Target, the FAD assembly factor SdhE from Legionella pneumophila: MDNREKSRLLWKCRRGMLELDLVLQKFIANEIDRLTENQLKAFDNLLTHNDPNLYAWLMGHEEPEKELLEIVSFIRNCD

Starting design, an 84-residue minibinder: DNLAKAYEELMEILQGEEGEKIFRKMKNSPIFRELRENDQGSPIYDRFLDLFFDELIIELKKKSVEEIDFDKFLKRTFKKVLNQ

This is the structural model for those sequences.
Amino acid sequence: MDNREKSRLLWKCRRGMLELDLVLQKFIANEIDRLTENQLKAFDNLLTHNDPNLYAWLMGHEEPEKELLEIVSFIRNCD
Amino acid sequence: DNLAKAYEELMEILQGEEGEKIFRKMKNSPIFRELRENDQGSPIYDRFLDLFFDELIIELKKKSVEEIDFDKFLKRTFKKVLNQ
């Protein structure tokens, strides 16, 4: 993943909502250099969704669409 | 190479306290707010971010975050995206 792609992902993880920012920034700081191409595509897709959906999915209150299940599970399990 | 090193420095800045300042200034800009709300997940948004970060690297060598006129900077960047 090139530096422009990394910079975009780091930026997109900032949502302006404390709980979301903590979860997303912790995940990307730990995993940015280890994600596969498929995981990066799924993560970038996840980040296109609005903050209420992201919050509900990442906190386990709701399940996302099928194509997002795996990446949401990865983020939930990144402690 | 020099560009790769500059981007590494930018990424460190973006992850730190200065990155929070930059995000807050951009979030408060009407241009950025509309771009994010209307074009998030599109190639236009990705191109905007690429051009923005390319130029931000240059500006941060000359000015602190507090000295940058982000409204003027964002307008210039957005015009470049539209002309591509």

The site centres on a target helix running through Asn3, Arg4, Ser7, Arg8, Leu10, Trp11 and Lys12, and on the loop that follows it, with Arg14, Arg15 and Gly16. The starting binder surrounds target Trp11 with hydrophobic side chains and meets several of the basic residues with acidic ones. All structures and binding outcomes described here come from computation, not measurement. Each candidate is made from the best design so far, called the parent sequence, and is compared with it.

## Position 22

In binder helix 2, the mutation is isoleucine 22 to lysine. The isoleucine rests against target Trp11. The result is a large predicted loss, and Ile22 stays. The candidate cannot be placed reliably on the target, so its contacts are unknown. A likely cause is the cost of putting a charge where a hydrophobic side chain covered the indole ring.

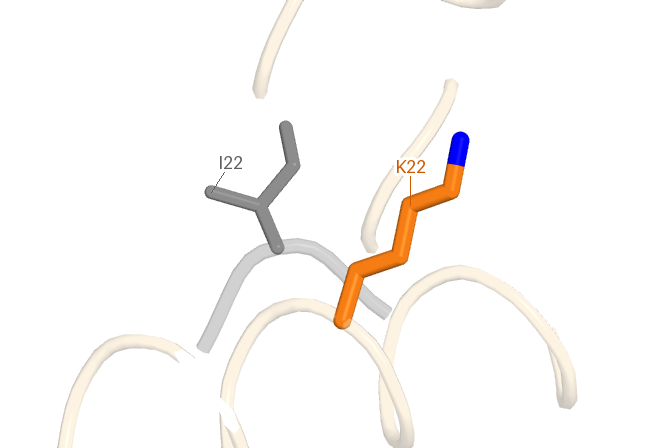
Isoleucine 22 to lysine, with the old binder laid onto the new pose; old side chains are gray, new ones orange and target residues blue, though none is near enough to draw here. Only one of the repeated predictions is pictured each time, with dashes for its possible hydrogen bonds; the description keeps to bonds found in a majority of the models.

## Position 11

This candidate changes methionine 11 to leucine in binder helix 1, where the methionine lies along target Asn3, Lys6, Ser7 and Leu10. The mutation is predicted to be neutral and is not kept. Leucine loses target Leu10 but holds the rest, while binder Leu14 reaches target Ser7 and binder Arg36 hydrogen-bonds to the backbone of target Arg15. Methionine's exact shape seems to matter little here.

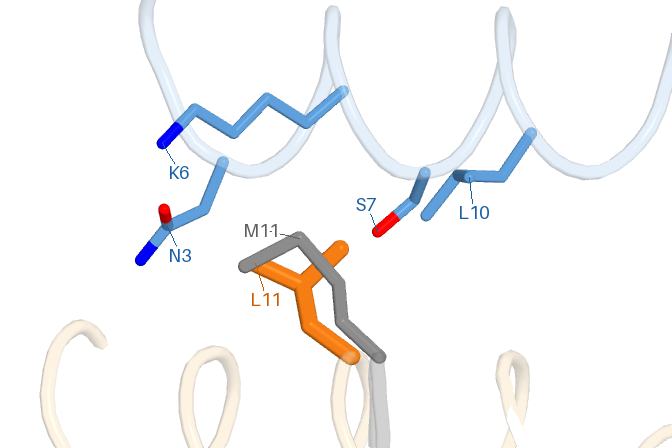
Methionine 11 to leucine, with target Asn3, Lys6, Ser7 and Leu10.

## Position 19

Glycine 19 to aspartate alters a residue in binder helix 2 that only grazes target Arg14. The modelled interaction gets much weaker, so the glycine remains. No dependable binding arrangement emerges. Although an acid near arginine looks attractive, there may be no room for a side chain where this helix approaches the target loop.

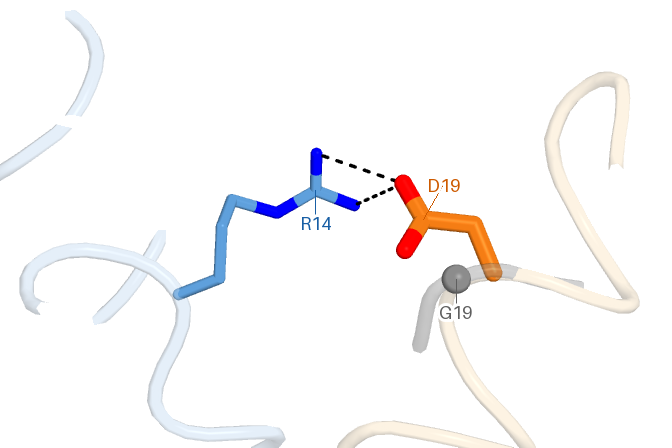
Glycine 19 to aspartate beside target Arg14, with the old binder laid onto the new pose.

## Positions 11 and 15

Two mutations come together in binder helix 1: methionine 11 to glutamine and glutamine 15 to aspartate. Met11 touches target Asn3, Lys6, Ser7 and Leu10, and Gln15 also meets Leu10. The pair gives a slight predicted gain, and both enter the parent sequence.

Gln11 retains only target Leu10, Asp15 has no lasting target contact, and binder Leu14 comes away from target Trp11. These reduced contacts do not explain the gain. Added negative charge near a basic site may help, but neither mutation can be credited alone.

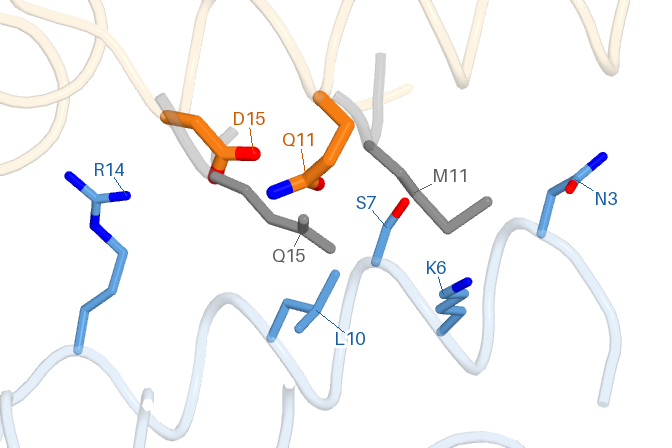
Methionine 11 to glutamine and glutamine 15 to aspartate, with target Asn3, Lys6, Ser7, Leu10 and Arg14.

## Position 46

In binder helix 4, the mutation is aspartate 46 to glutamate. The aspartate forms salt bridges with target Arg8 and Lys12, close to the like charge of target Asp44. The change is predicted to be deleterious and is dropped. Glutamate keeps the same partners, and binder Phe53 gains target Arg8. However, binder Phe23, Gln40 and Tyr45 lose contacts with target Arg15, Thr48 and Lys12, respectively. The longer acid may preserve its salt bridges at the expense of the surrounding fit.

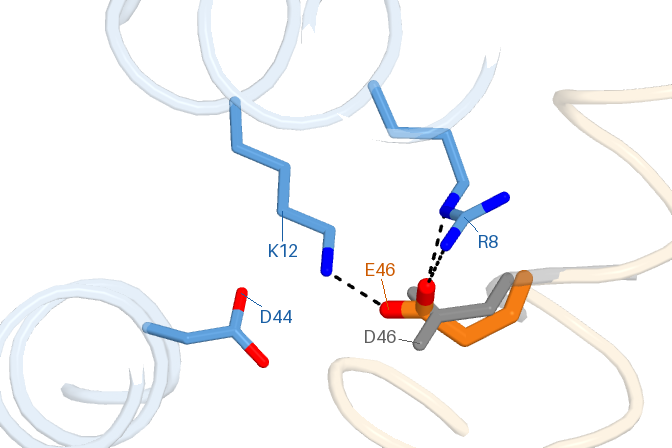
Aspartate 46 to glutamate, with target Arg8, Lys12 and Asp44.

## Position 7

Tyrosine 7 to phenylalanine removes a hydroxyl from a ring in binder helix 1 that lies against target Asn3, Arg4 and Ser7. The modelled interaction is essentially unchanged, and Tyr7 stays. Phenylalanine covers the same residues, suggesting that the ring does most of the work. Elsewhere, binder Leu14 regains target Trp11 and binder Asp15 pairs with target Arg14, while binder Gln40 loses its hydrogen bond to the backbone of target Thr48.

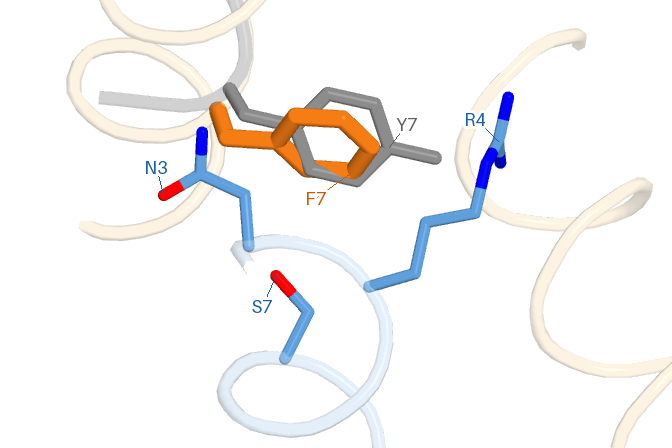
Tyrosine 7 to phenylalanine, with target Asn3, Arg4 and Ser7.

## Positions 32 and 46

This candidate combines phenylalanine 32 to tyrosine, in binder helix 3, with aspartate 46 to glutamate. Phe32 touches target Trp11, and Asp46 pairs with target Arg8 and Lys12. Together they are predicted to be neutral, and neither is carried forward.

Tyr32 hydrogen-bonds to target Trp11, and Glu46 keeps the salt bridges. Binder Tyr7, Leu14 and Arg36 add interactions with target Arg4, Trp11 and Asp51, respectively. Since Glu46 alone gives a predicted loss, Tyr32 appears to offset it, perhaps through the new hydrogen bond. Its effect with Asp46 in place is untested.

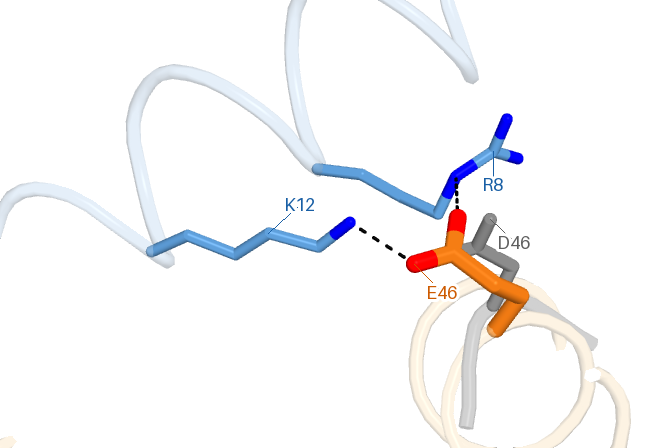
Aspartate 46 to glutamate, one mutation of the pair, with target Arg8 and Lys12.

## Position 20

Glutamate 20 to aspartate shortens an acid in binder helix 2 that forms a salt bridge with target Arg14. Predicted binding stays about level, and the parent sequence keeps Glu20. Aspartate still reaches the arginine, which may be why either length serves. The backbone of binder Gly19 also hydrogen-bonds to that arginine, binder Arg36 pairs with target Asp51, and binder Gln40 loses its bond to target Thr48.

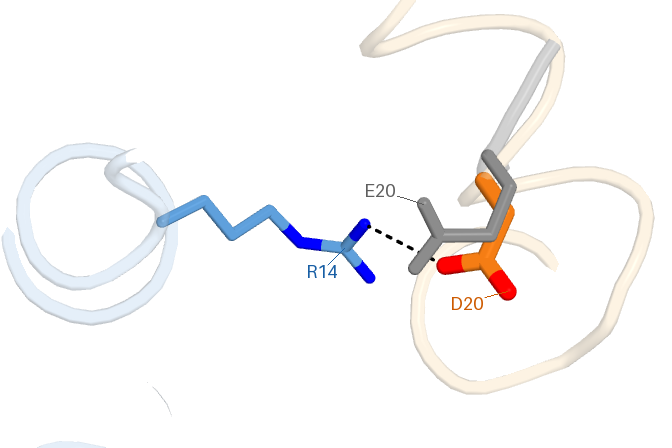
Glutamate 20 to aspartate, with target Arg14.

## Position 26

The mutation here is methionine 26 to tryptophan, in binder helix 2. The methionine is among the side chains enclosing target Trp11. The modelled interaction gets stronger, and Trp26 joins the parent sequence.

The new ring sits against target Trp11, which binder Leu14 and Phe52 now touch as well. Binder Lys27 also gains a salt bridge with target Asp51. The larger aromatic side chain probably completes the pocket around the target's indole, shielding more of it from water.

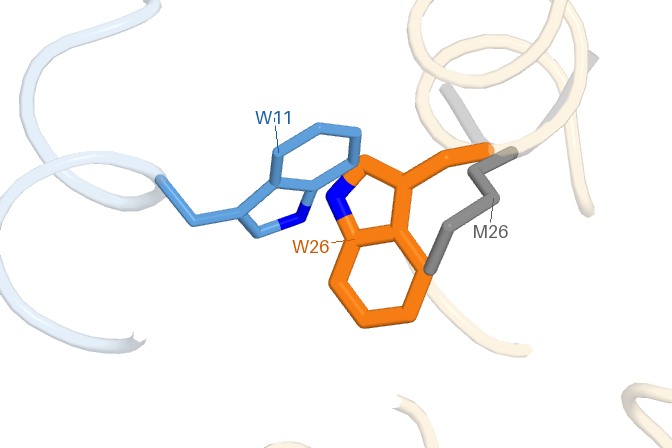
Methionine 26 to tryptophan, with target Trp11.

## Position 23

Phenylalanine 23 to aspartate replaces a ring in binder helix 2 that spans target Trp11, Arg14, Arg15 and Gly16. It is predicted to be strongly deleterious, and Phe23 is retained.

Aspartate touches only target Trp11, and the binder shifts. Binder Trp26 leaves that tryptophan, and binder Lys27 loses target Arg15 and Asp51. New hydrogen bonds from binder Tyr7 to the target helix do not compensate. Despite its arginines, this patch seems to need a broad nonpolar face, which a small carboxylate cannot offer.

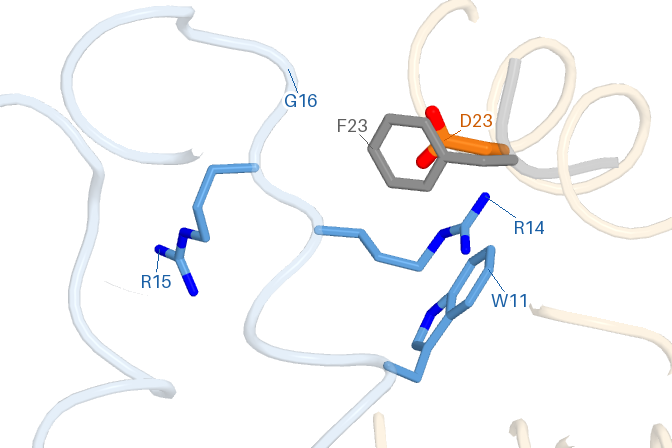
Phenylalanine 23 to aspartate, with target Trp11, Arg14, Arg15 and Gly16.

## Position 54

Aspartate 54 to glutamate lengthens an acid in binder helix 4 that forms a salt bridge with target Arg4. A slight predicted gain follows, and the parent sequence takes Glu54. The glutamate only brushes the arginine, so the contacts do not account for the result. Glutamate's greater preference for helices is one possible contribution.

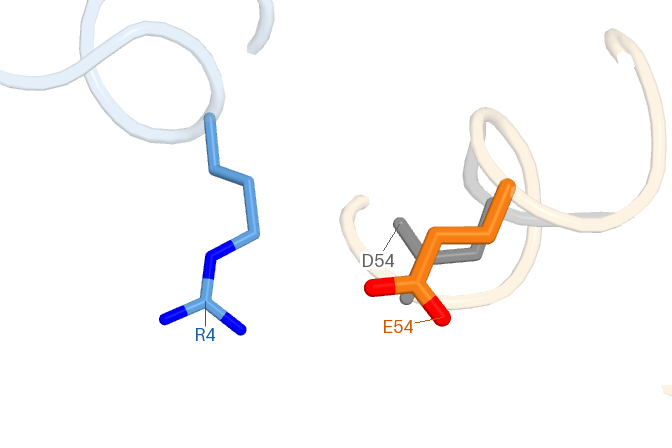
Aspartate 54 to glutamate, with target Arg4.

## Position 4

Near the start of binder helix 1, the mutation is alanine 4 to glutamine. The alanine makes only glancing contact with target Asn3. The modelled interaction gets weaker, and Ala4 stays. Glutamine settles against Asn3, and binder Asp50 gains a salt bridge with target Arg4. These additions leave the loss unexplained, though confining a flexible polar side chain may cost more than it returns.

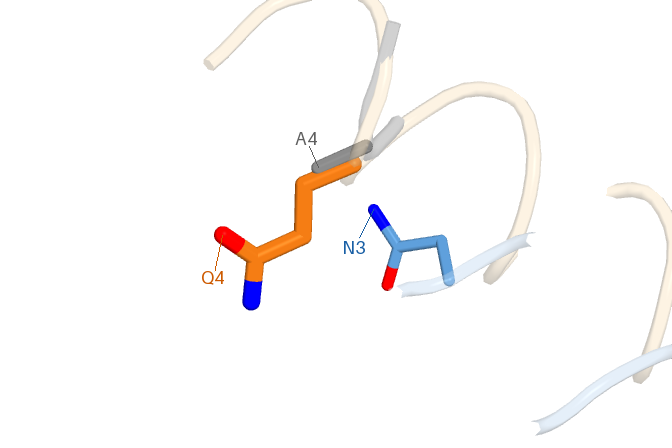
Alanine 4 to glutamine, with target Asn3.

## Positions 20 and 25

Binder helix 2 receives glutamate 20 to lysine and lysine 25 to arginine. Glu20 pairs with target Arg14, whereas Lys25 has no consistent target partner. There is no clear predicted gain or loss, and neither mutation is kept. Neither new side chain holds a target contact, but binder Asp15 now pairs with target Arg14, and binder Asp39 touches target Thr48. Asp15 may be standing in for the missing acid.

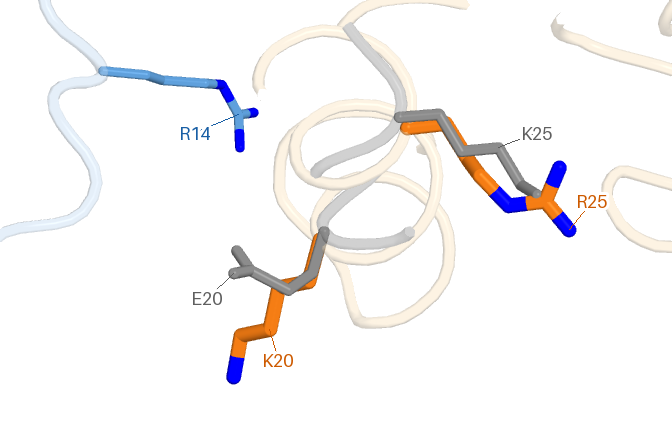
Glutamate 20 to lysine and lysine 25 to arginine, with target Arg14.

## Positions 49 and 54

In binder helix 4, leucine 49 to isoleucine accompanies glutamate 54 to aspartate. Leu49 nestles among target Arg8, Trp11 and Lys12, while Glu54 hardly reaches target Arg4. The pair brings a large predicted loss and is discarded.

Ile49 no longer touches target Trp11, and Asp54 recovers its salt bridge with Arg4. Binder Tyr7, Gln11 and Tyr45 lose target Ser7, Leu10 and Lys12, respectively, although binder Tyr7 and Glu8 gain hydrogen bonds to target Arg4 and Asn3. Position 54 alone makes only a slight difference, so isoleucine probably causes most of the loss. Branching next to the backbone likely gives it a poor shape for reaching the indole.

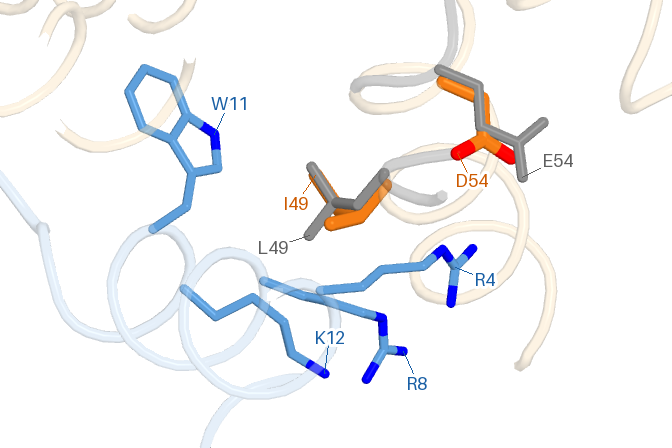
Leucine 49 to isoleucine and glutamate 54 to aspartate, with target Arg4, Arg8, Trp11 and Lys12 and the old binder laid onto the new pose.

## The best design and what the target favors

The best design overall: DNLAKAYEELQEILDGEEGEKIFRKWKNSPIFRELRENDQGSPIYDRFLDLFFEELIIELKKKSVEEIDFDKFLKRTFKKVLNQ

It carries methionine 11 to glutamine, glutamine 15 to aspartate, methionine 26 to tryptophan and aspartate 54 to glutamate. Its modelled interaction is much stronger than that of the starting design, and its interface is predicted with moderate confidence.

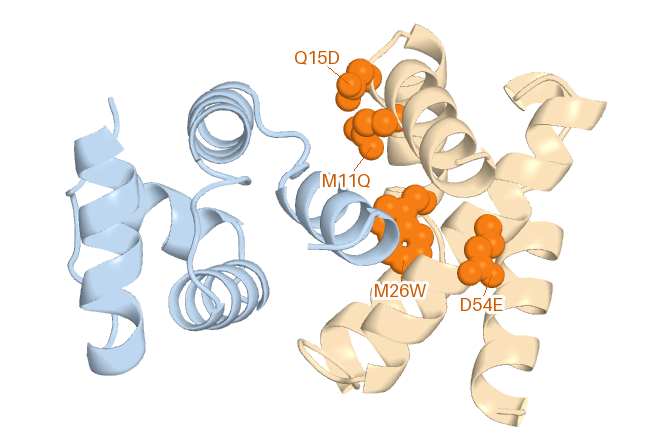
The final complex, with the target pale blue, the binder pale orange and the side chains that differ from the start as orange spheres.

Above all, the predictions favor a close hydrophobic pocket around target Trp11, formed by binder Leu14, Phe23, Trp26, Leu49, Phe52 and Phe53. They prefer large aromatics at binder positions 23 and 26, and apparently leucine's shape at 49. Beside the pocket, binder Asp46 pairs with target Arg8 and Lys12, and binder Asp50 with Arg8. The shorter acid is preferred at 46 when position 32 is phenylalanine.

The binder's edges are more forgiving: either tyrosine or phenylalanine serves at 7, positions 11 and 20 accept varied side chains, and glutamate has a slight advantage at 54. The predictions disfavor lysine at 22, aspartate at 23, and enlarging Gly19 to aspartate or Ala4 to glutamine. Even on this basic surface, they favor preserving the fit around target Trp11 over adding charge beside it.